# Editing an antibody Fv against bacterial ThiS

The target was the sulfur carrier protein ThiS: MISLEVNGKAVQLEGPTPLLAYIEQLGVNPRTVAVEHNGEILERTAYASITLRDGDRVEIVRMVGGGGFL

The starting antibody Fv was: VH: QVQLVQSGAEVKKPGASVKVSCKASGYNFLDSFIHWVRQAPGQGLEWMGYIIIRIGKKEYNQKFKDRVTMTRDTSTSTVYMELSSLRSEDTAVYYCARSESDDPSFKYWGQGTLVTVSS VL: DVVMTQSPLSLPVTLGQPASISCRSSQSLVDDDGNNLLHWFQQRPGQSPRRLIYKGSNRSSGVPDRFSGSGSGTDFTLKISRVEAEDVGVYYCSQNVQTGYTFGGGTKVEIK

Residues are numbered sequentially along each chain, and antibody residues carry a VH or VL prefix. Every structure and outcome here came from computer prediction, with nothing measured at the bench.

The site combined a strand surface, including target E36, E59, V61 and R62, with the glycine-rich tail running from M63 to L70. In the starting model, VH CDR-H1 and CDR-H2 covered the strands and target M63, CDR-H3 met target R62 and V64, and VL CDR-L3 followed the glycines. VL CDR-L1 reached target N29, R31 and R62. This design was the first lead.

## Trial 1

VH I55->F was predicted to bind far worse. The CDR-H2 isoleucine had packed against target E36 and E59, and the variant had no reliable pose. This spot may depend on isoleucine's compact, branched shape.

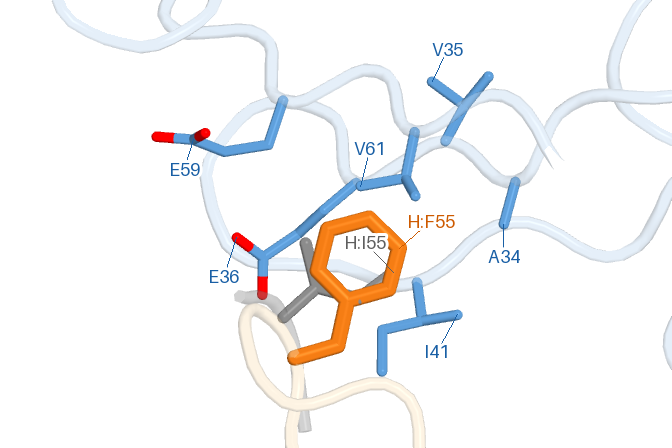
VH I55->F near target E36, E59 and V61, with the old side chain gray, the new one orange and target residues blue. These views use one predicted model apiece and draw its polar contacts as dashes; the discussion ignores those that don't recur across predictions.

## Trial 2

With VH F33->A + VH R54->H + VH I55->L + VL N96->Y, predicted affinity decreased sharply. VH F33 had covered target V61 and M63, and VH R54 had formed a salt bridge with target E59. Alanine is much smaller and histidine usually uncharged, but the model could not place the variant confidently, and no single edit could be blamed.

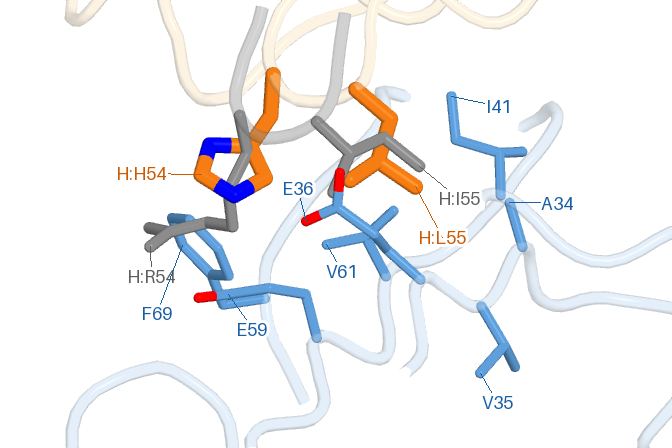
VH I55->L and VH R54->H near target E36, E59 and V61.

## Trial 3

VH S101->M + VL N35->R + VL L37->K + VL V97->H was also predicted to bind much worse. VH S101 had hydrogen-bonded to the backbone of target R62 and V64, while VL L37 and VL V97 had met target G65 and G66. Longer side chains may have crowded the tail, though no dependable pose emerged to show it.

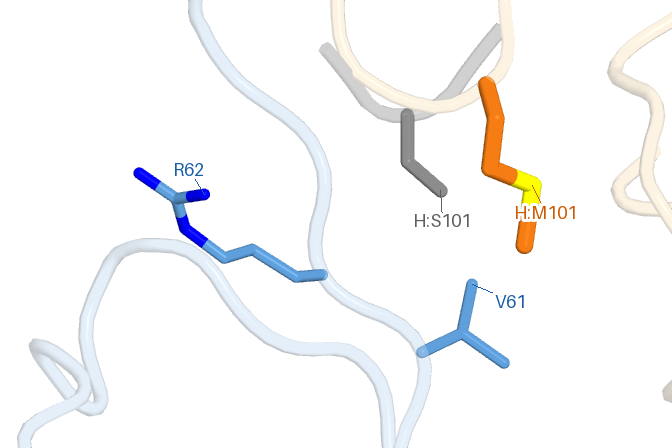
VH S101->M near target V61 and R62, with the variant laid onto the earlier pose.

## Trial 4

Predicted affinity increased with VH L30->R + VH S99->T + VH D102->E + VH K107->R, and all these edits entered the current lead. In CDR-H3, VH T99 brushed target M63, while VH E102 gave up the aspartate's salt bridge to target R62 and only grazed V64. Neither new arginine made steady contact. The contacts did not explain the gain.

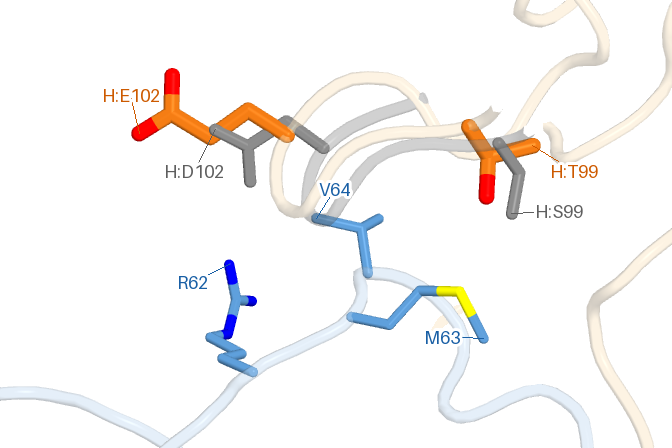
VH D102->E and VH S99->T beside target R62, M63 and V64.

## Trial 5

VH S101->K + VL D32->N + VL N35->E + VL Y101->W brought a large decrease in predicted affinity. VH K101 lay against target G67 and G68 instead of bonding to R62 and V64, suggesting that the tail had slipped. VL N32 lost the hydrogen bond to target N29, and the other edited residues made no steady contact.

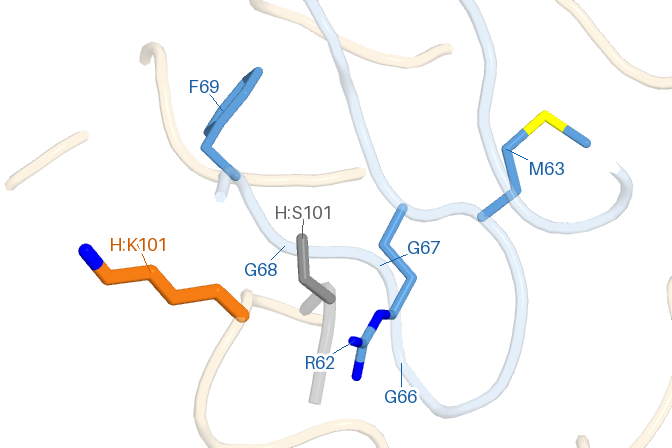
VH S101->K with target R62, M63, G67 and G68.

## Trial 6

The variant VH I55->L + VH S101->Y + VL Q98->Y + VL T99->L was predicted to bind far worse. It altered both the strand contact at VH 55 and the serine holding the target backbone, while VL T99 had packed against target G68 and L70. With no trustworthy pose, the cause stayed open.

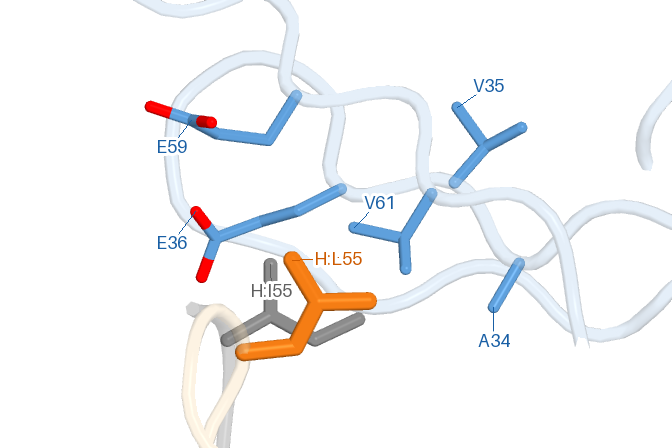
VH I55->L near target A34, E36, E59 and V61.

## Trial 7

VH S105->G left predicted affinity about the same, and the current lead stayed. Neither residue at this CDR-H3 position touched the target steadily, which probably explained the tolerance. A new contact between VH I52 and target M63 brought no evident benefit.

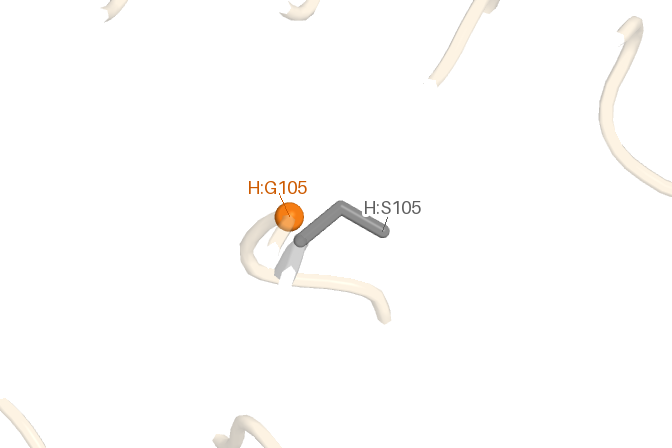
VH S105->G, with no target residue close enough to draw.

## Trial 8

For VH I55->R + VH S101->G + VH P104->A + VL L37->F, predicted affinity decreased steeply. VH P104 and VL L37 had both packed against target V64. Arginine might have suited the glutamates near VH 55, but the combination gave no credible pose. Adding glycine and removing proline may also have loosened CDR-H3.

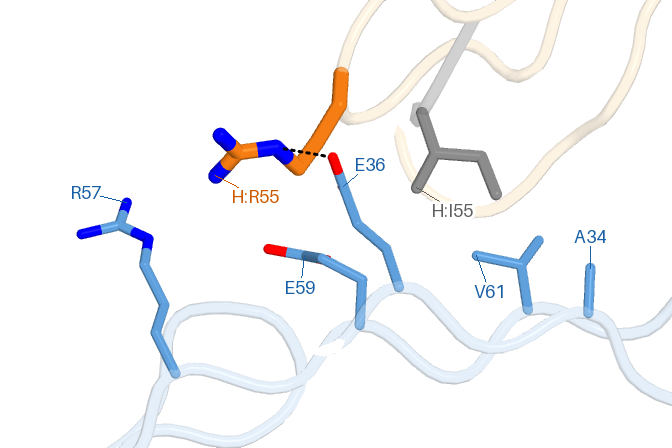
VH I55->R near target E36, R57 and E59.

## Trial 9

VH P104->F was predicted to bind worse. The ring packed against target M63, whereas proline had met V64, and the pose shifted. VH I52 lost target F69, and VL D33 lost its salt bridge to target R62. One new hydrophobic contact apparently could not repay that disturbance.

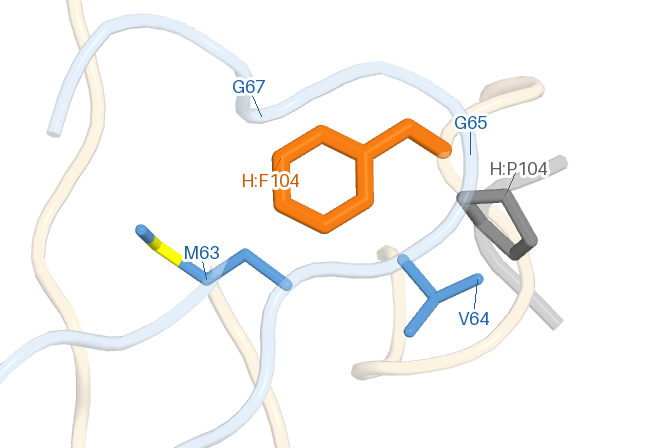
VH P104->F beside target M63, V64 and G65.

## Trial 10

Predicted affinity was essentially unchanged by VL Y101->W, which was not kept. The larger CDR-L3 ring packed against target M63, which tyrosine had only grazed, but VH P104 lost target V64, perhaps cancelling the gain. The large loss in trial 5 therefore probably involved its other edits.

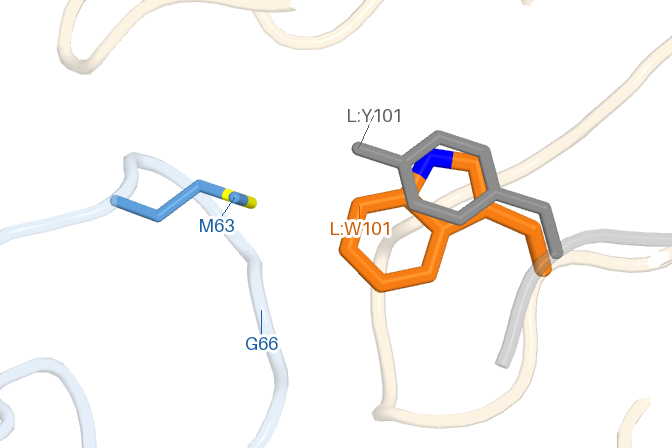
VL Y101->W next to target M63 and G66.

## Trial 11

VH R54->V + VH E100->D + VL D33->V + VL G100->R decreased predicted affinity. The valines removed the salt bridges from VH R54 to target E59 and from VL D33 to target R62, and the other new residues made no steady contact. VH Y50 and VH I52 also lost target F69. Lost charge pairing was a plausible cause, though it was not isolated.

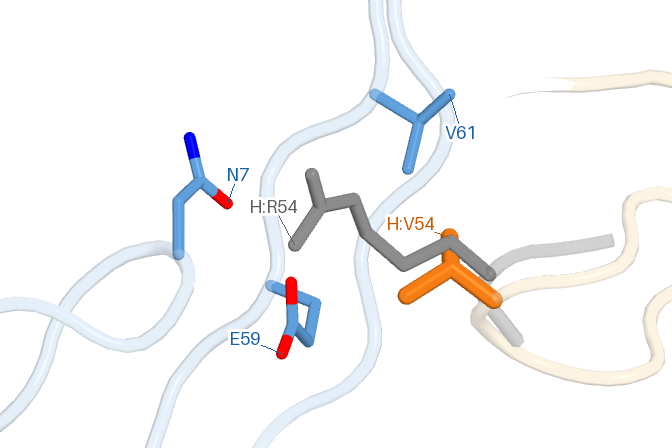
VH R54->V near target N7, E59 and V61.

## Trial 12

On its own, VH F33->D was predicted to bind far worse. The CDR-H1 ring had packed against target V61, M63 and F69, whereas aspartate merely brushed V64. The pose moved, and VH Y50 and VH I52 lost hydrophobic contacts too. This nonpolar patch seemed to need a broad, uncharged partner.

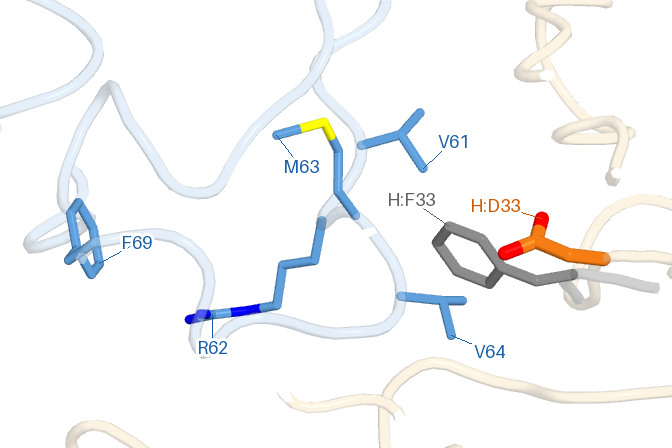
VH F33->D among target V61, M63, V64 and F69.

## Trial 13

VL Q98->H was predicted to bind better and joined the current lead. Glutamine at this CDR-L3 position had lightly touched target G67 and G68, and histidine only grazed G67. Such faint contacts did not account for the improvement.

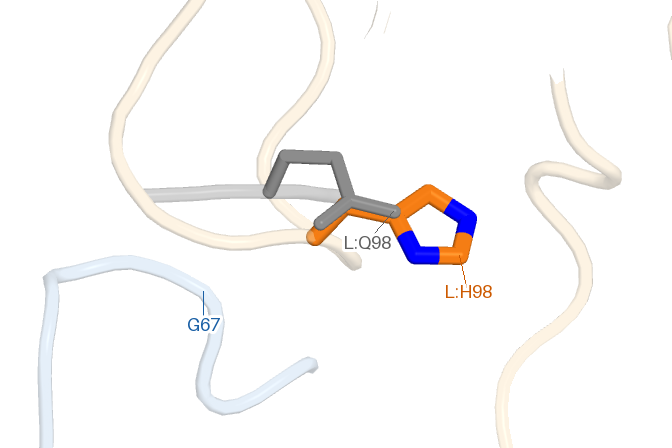
VL Q98->H near target G67.

## Trial 14

Predicted affinity decreased with VH S101->N. Asparagine kept the main-chain hydrogen bond to target V64 but only packed against R62, losing serine's bond to that residue's backbone. Elsewhere, VH E59 lost target L70. A short hydroxyl seemed best suited here, consistent with the earlier combinations that had replaced it.

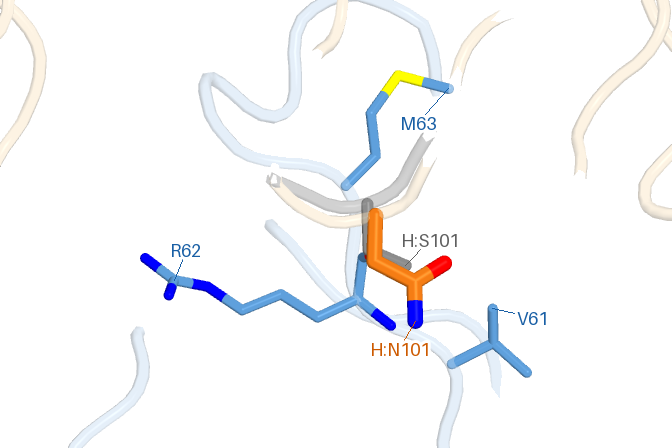
VH S101->N beside target V61, R62 and M63.

## Trial 15

VH Y50->L increased predicted affinity and was carried into the current lead. The CDR-H2 tyrosine had packed against target M63 and G68 and hydrogen-bonded to the G68 backbone, while leucine kept only the G68 packing. The smaller side chain may have let the tail settle more comfortably, though the contacts alone did not explain the gain.

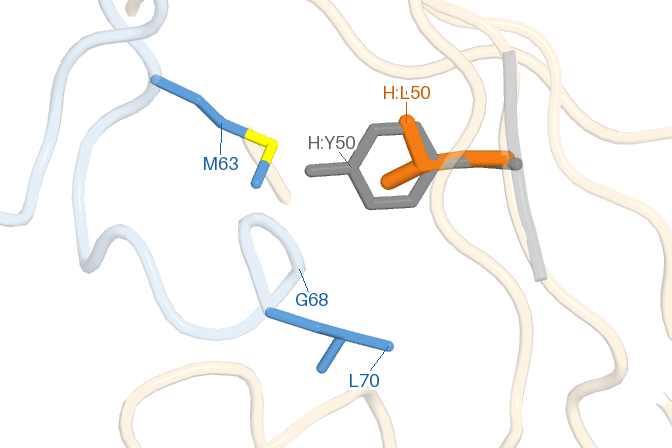
VH Y50->L with target M63, G68 and L70.

## Trial 16

VH F33->M + VH I55->L + VL D33->E + VL V97->A was predicted to bind much worse. VH M33 kept target M63 but lost V61 and F69, and VH L55 moved from target E36 and E59 to A34 and V61. VL E33 preserved the salt bridge to target R62, and VL A97 barely reached the tail. The altered VH packing was the likelier cause, though unproven.

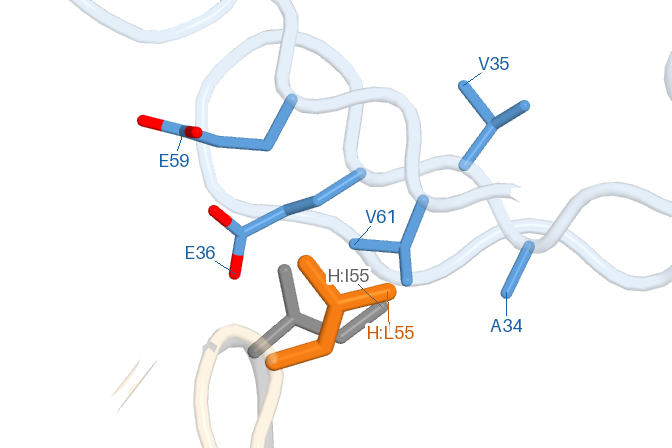
VH I55->L among target A34, E36, E59 and V61.

## Trial 17

A large decrease in predicted affinity followed VH F33->I. Isoleucine reached target M63 but not V61 or F69, and VH P104 lost target M63. Hydrophobicity alone was apparently insufficient: alanine, aspartate, methionine and isoleucine all lacked the breadth of the flat ring.

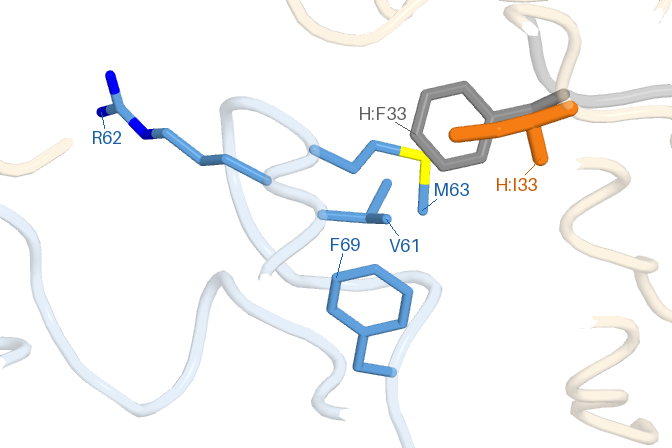
VH F33->I near target V61, M63 and F69.

## Trial 18

VH E102->L was predicted to bind about as well as the current lead and was not adopted. Leucine packed against target R62, which glutamate had barely touched. Gains elsewhere, including a salt bridge from VL D32 to target R31, came with losses such as VH F33 on target F69. An acid seemed unnecessary at this position.

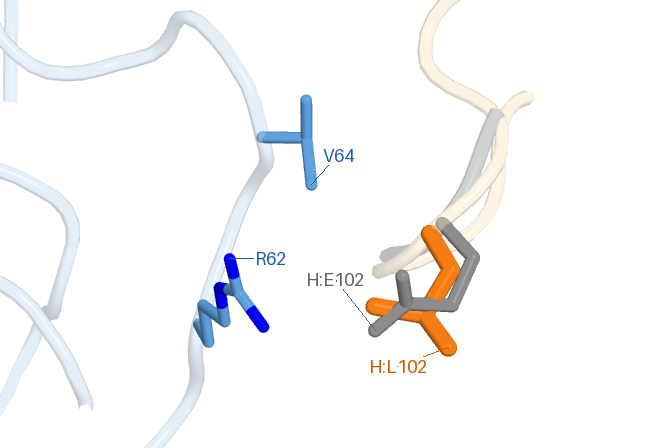
VH E102->L beside target R62 and V64.

## The final design

The best design came from trial 15 and carried VH L30->R + VH Y50->L + VH S99->T + VH D102->E + VH K107->R + VL Q98->H. It was predicted to bind far better than the start, with a confidently modelled interface.

Its sequence was: VH: QVQLVQSGAEVKKPGASVKVSCKASGYNFRDSFIHWVRQAPGQGLEWMGLIIIRIGKKEYNQKFKDRVTMTRDTSTSTVYMELSSLRSEDTAVYYCARTESEDPSFRYWGQGTLVTVSS VL: DVVMTQSPLSLPVTLGQPASISCRSSQSLVDDDGNNLLHWFQQRPGQSPRRLIYKGSNRSSGVPDRFSGSGSGTDFTLKISRVEAEDVGVYYCSQNVHTGYTFGGGTKVEIK

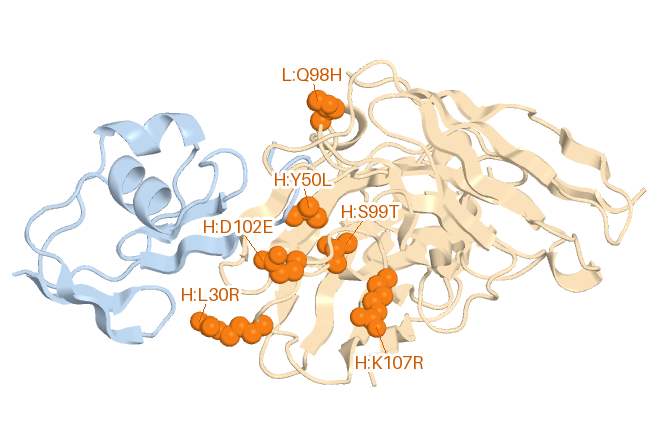
The final complex, with the target pale blue, the binder pale orange and side chains that differ from the start as orange spheres.

## What ThiS wanted from a binder

The predictions favored an aromatic ring at VH 33 spanning target V61, M63 and F69, with VH I52 alongside. They also favored isoleucine at VH 55 against target E36 and E59, serine at VH 101 bonding to the target backbone, and proline at VH 104 against target M63 and V64. The salt bridges from VH R54 to target E59 and VL D33 to target R62 looked worth keeping, although they were only edited in combinations.

Along the tail, the final model used main-chain hydrogen bonds from VL N96 and VL G100 to target G67, with VH W47 and VH E59 against target G68 and L70. Leucine was favored over tyrosine at VH 50, and histidine over glutamine at VL 98. VH 102, VH 105 and VL 101 tolerated the single edits tried.

The predictions argued against a charge or a smaller aliphatic side chain at VH 33, and against added bulk at VH 55, VH 101 or VH 104. Extra contacts alone were a poor guide, since the modelled gains came from edits around a core whose residues stayed unchanged.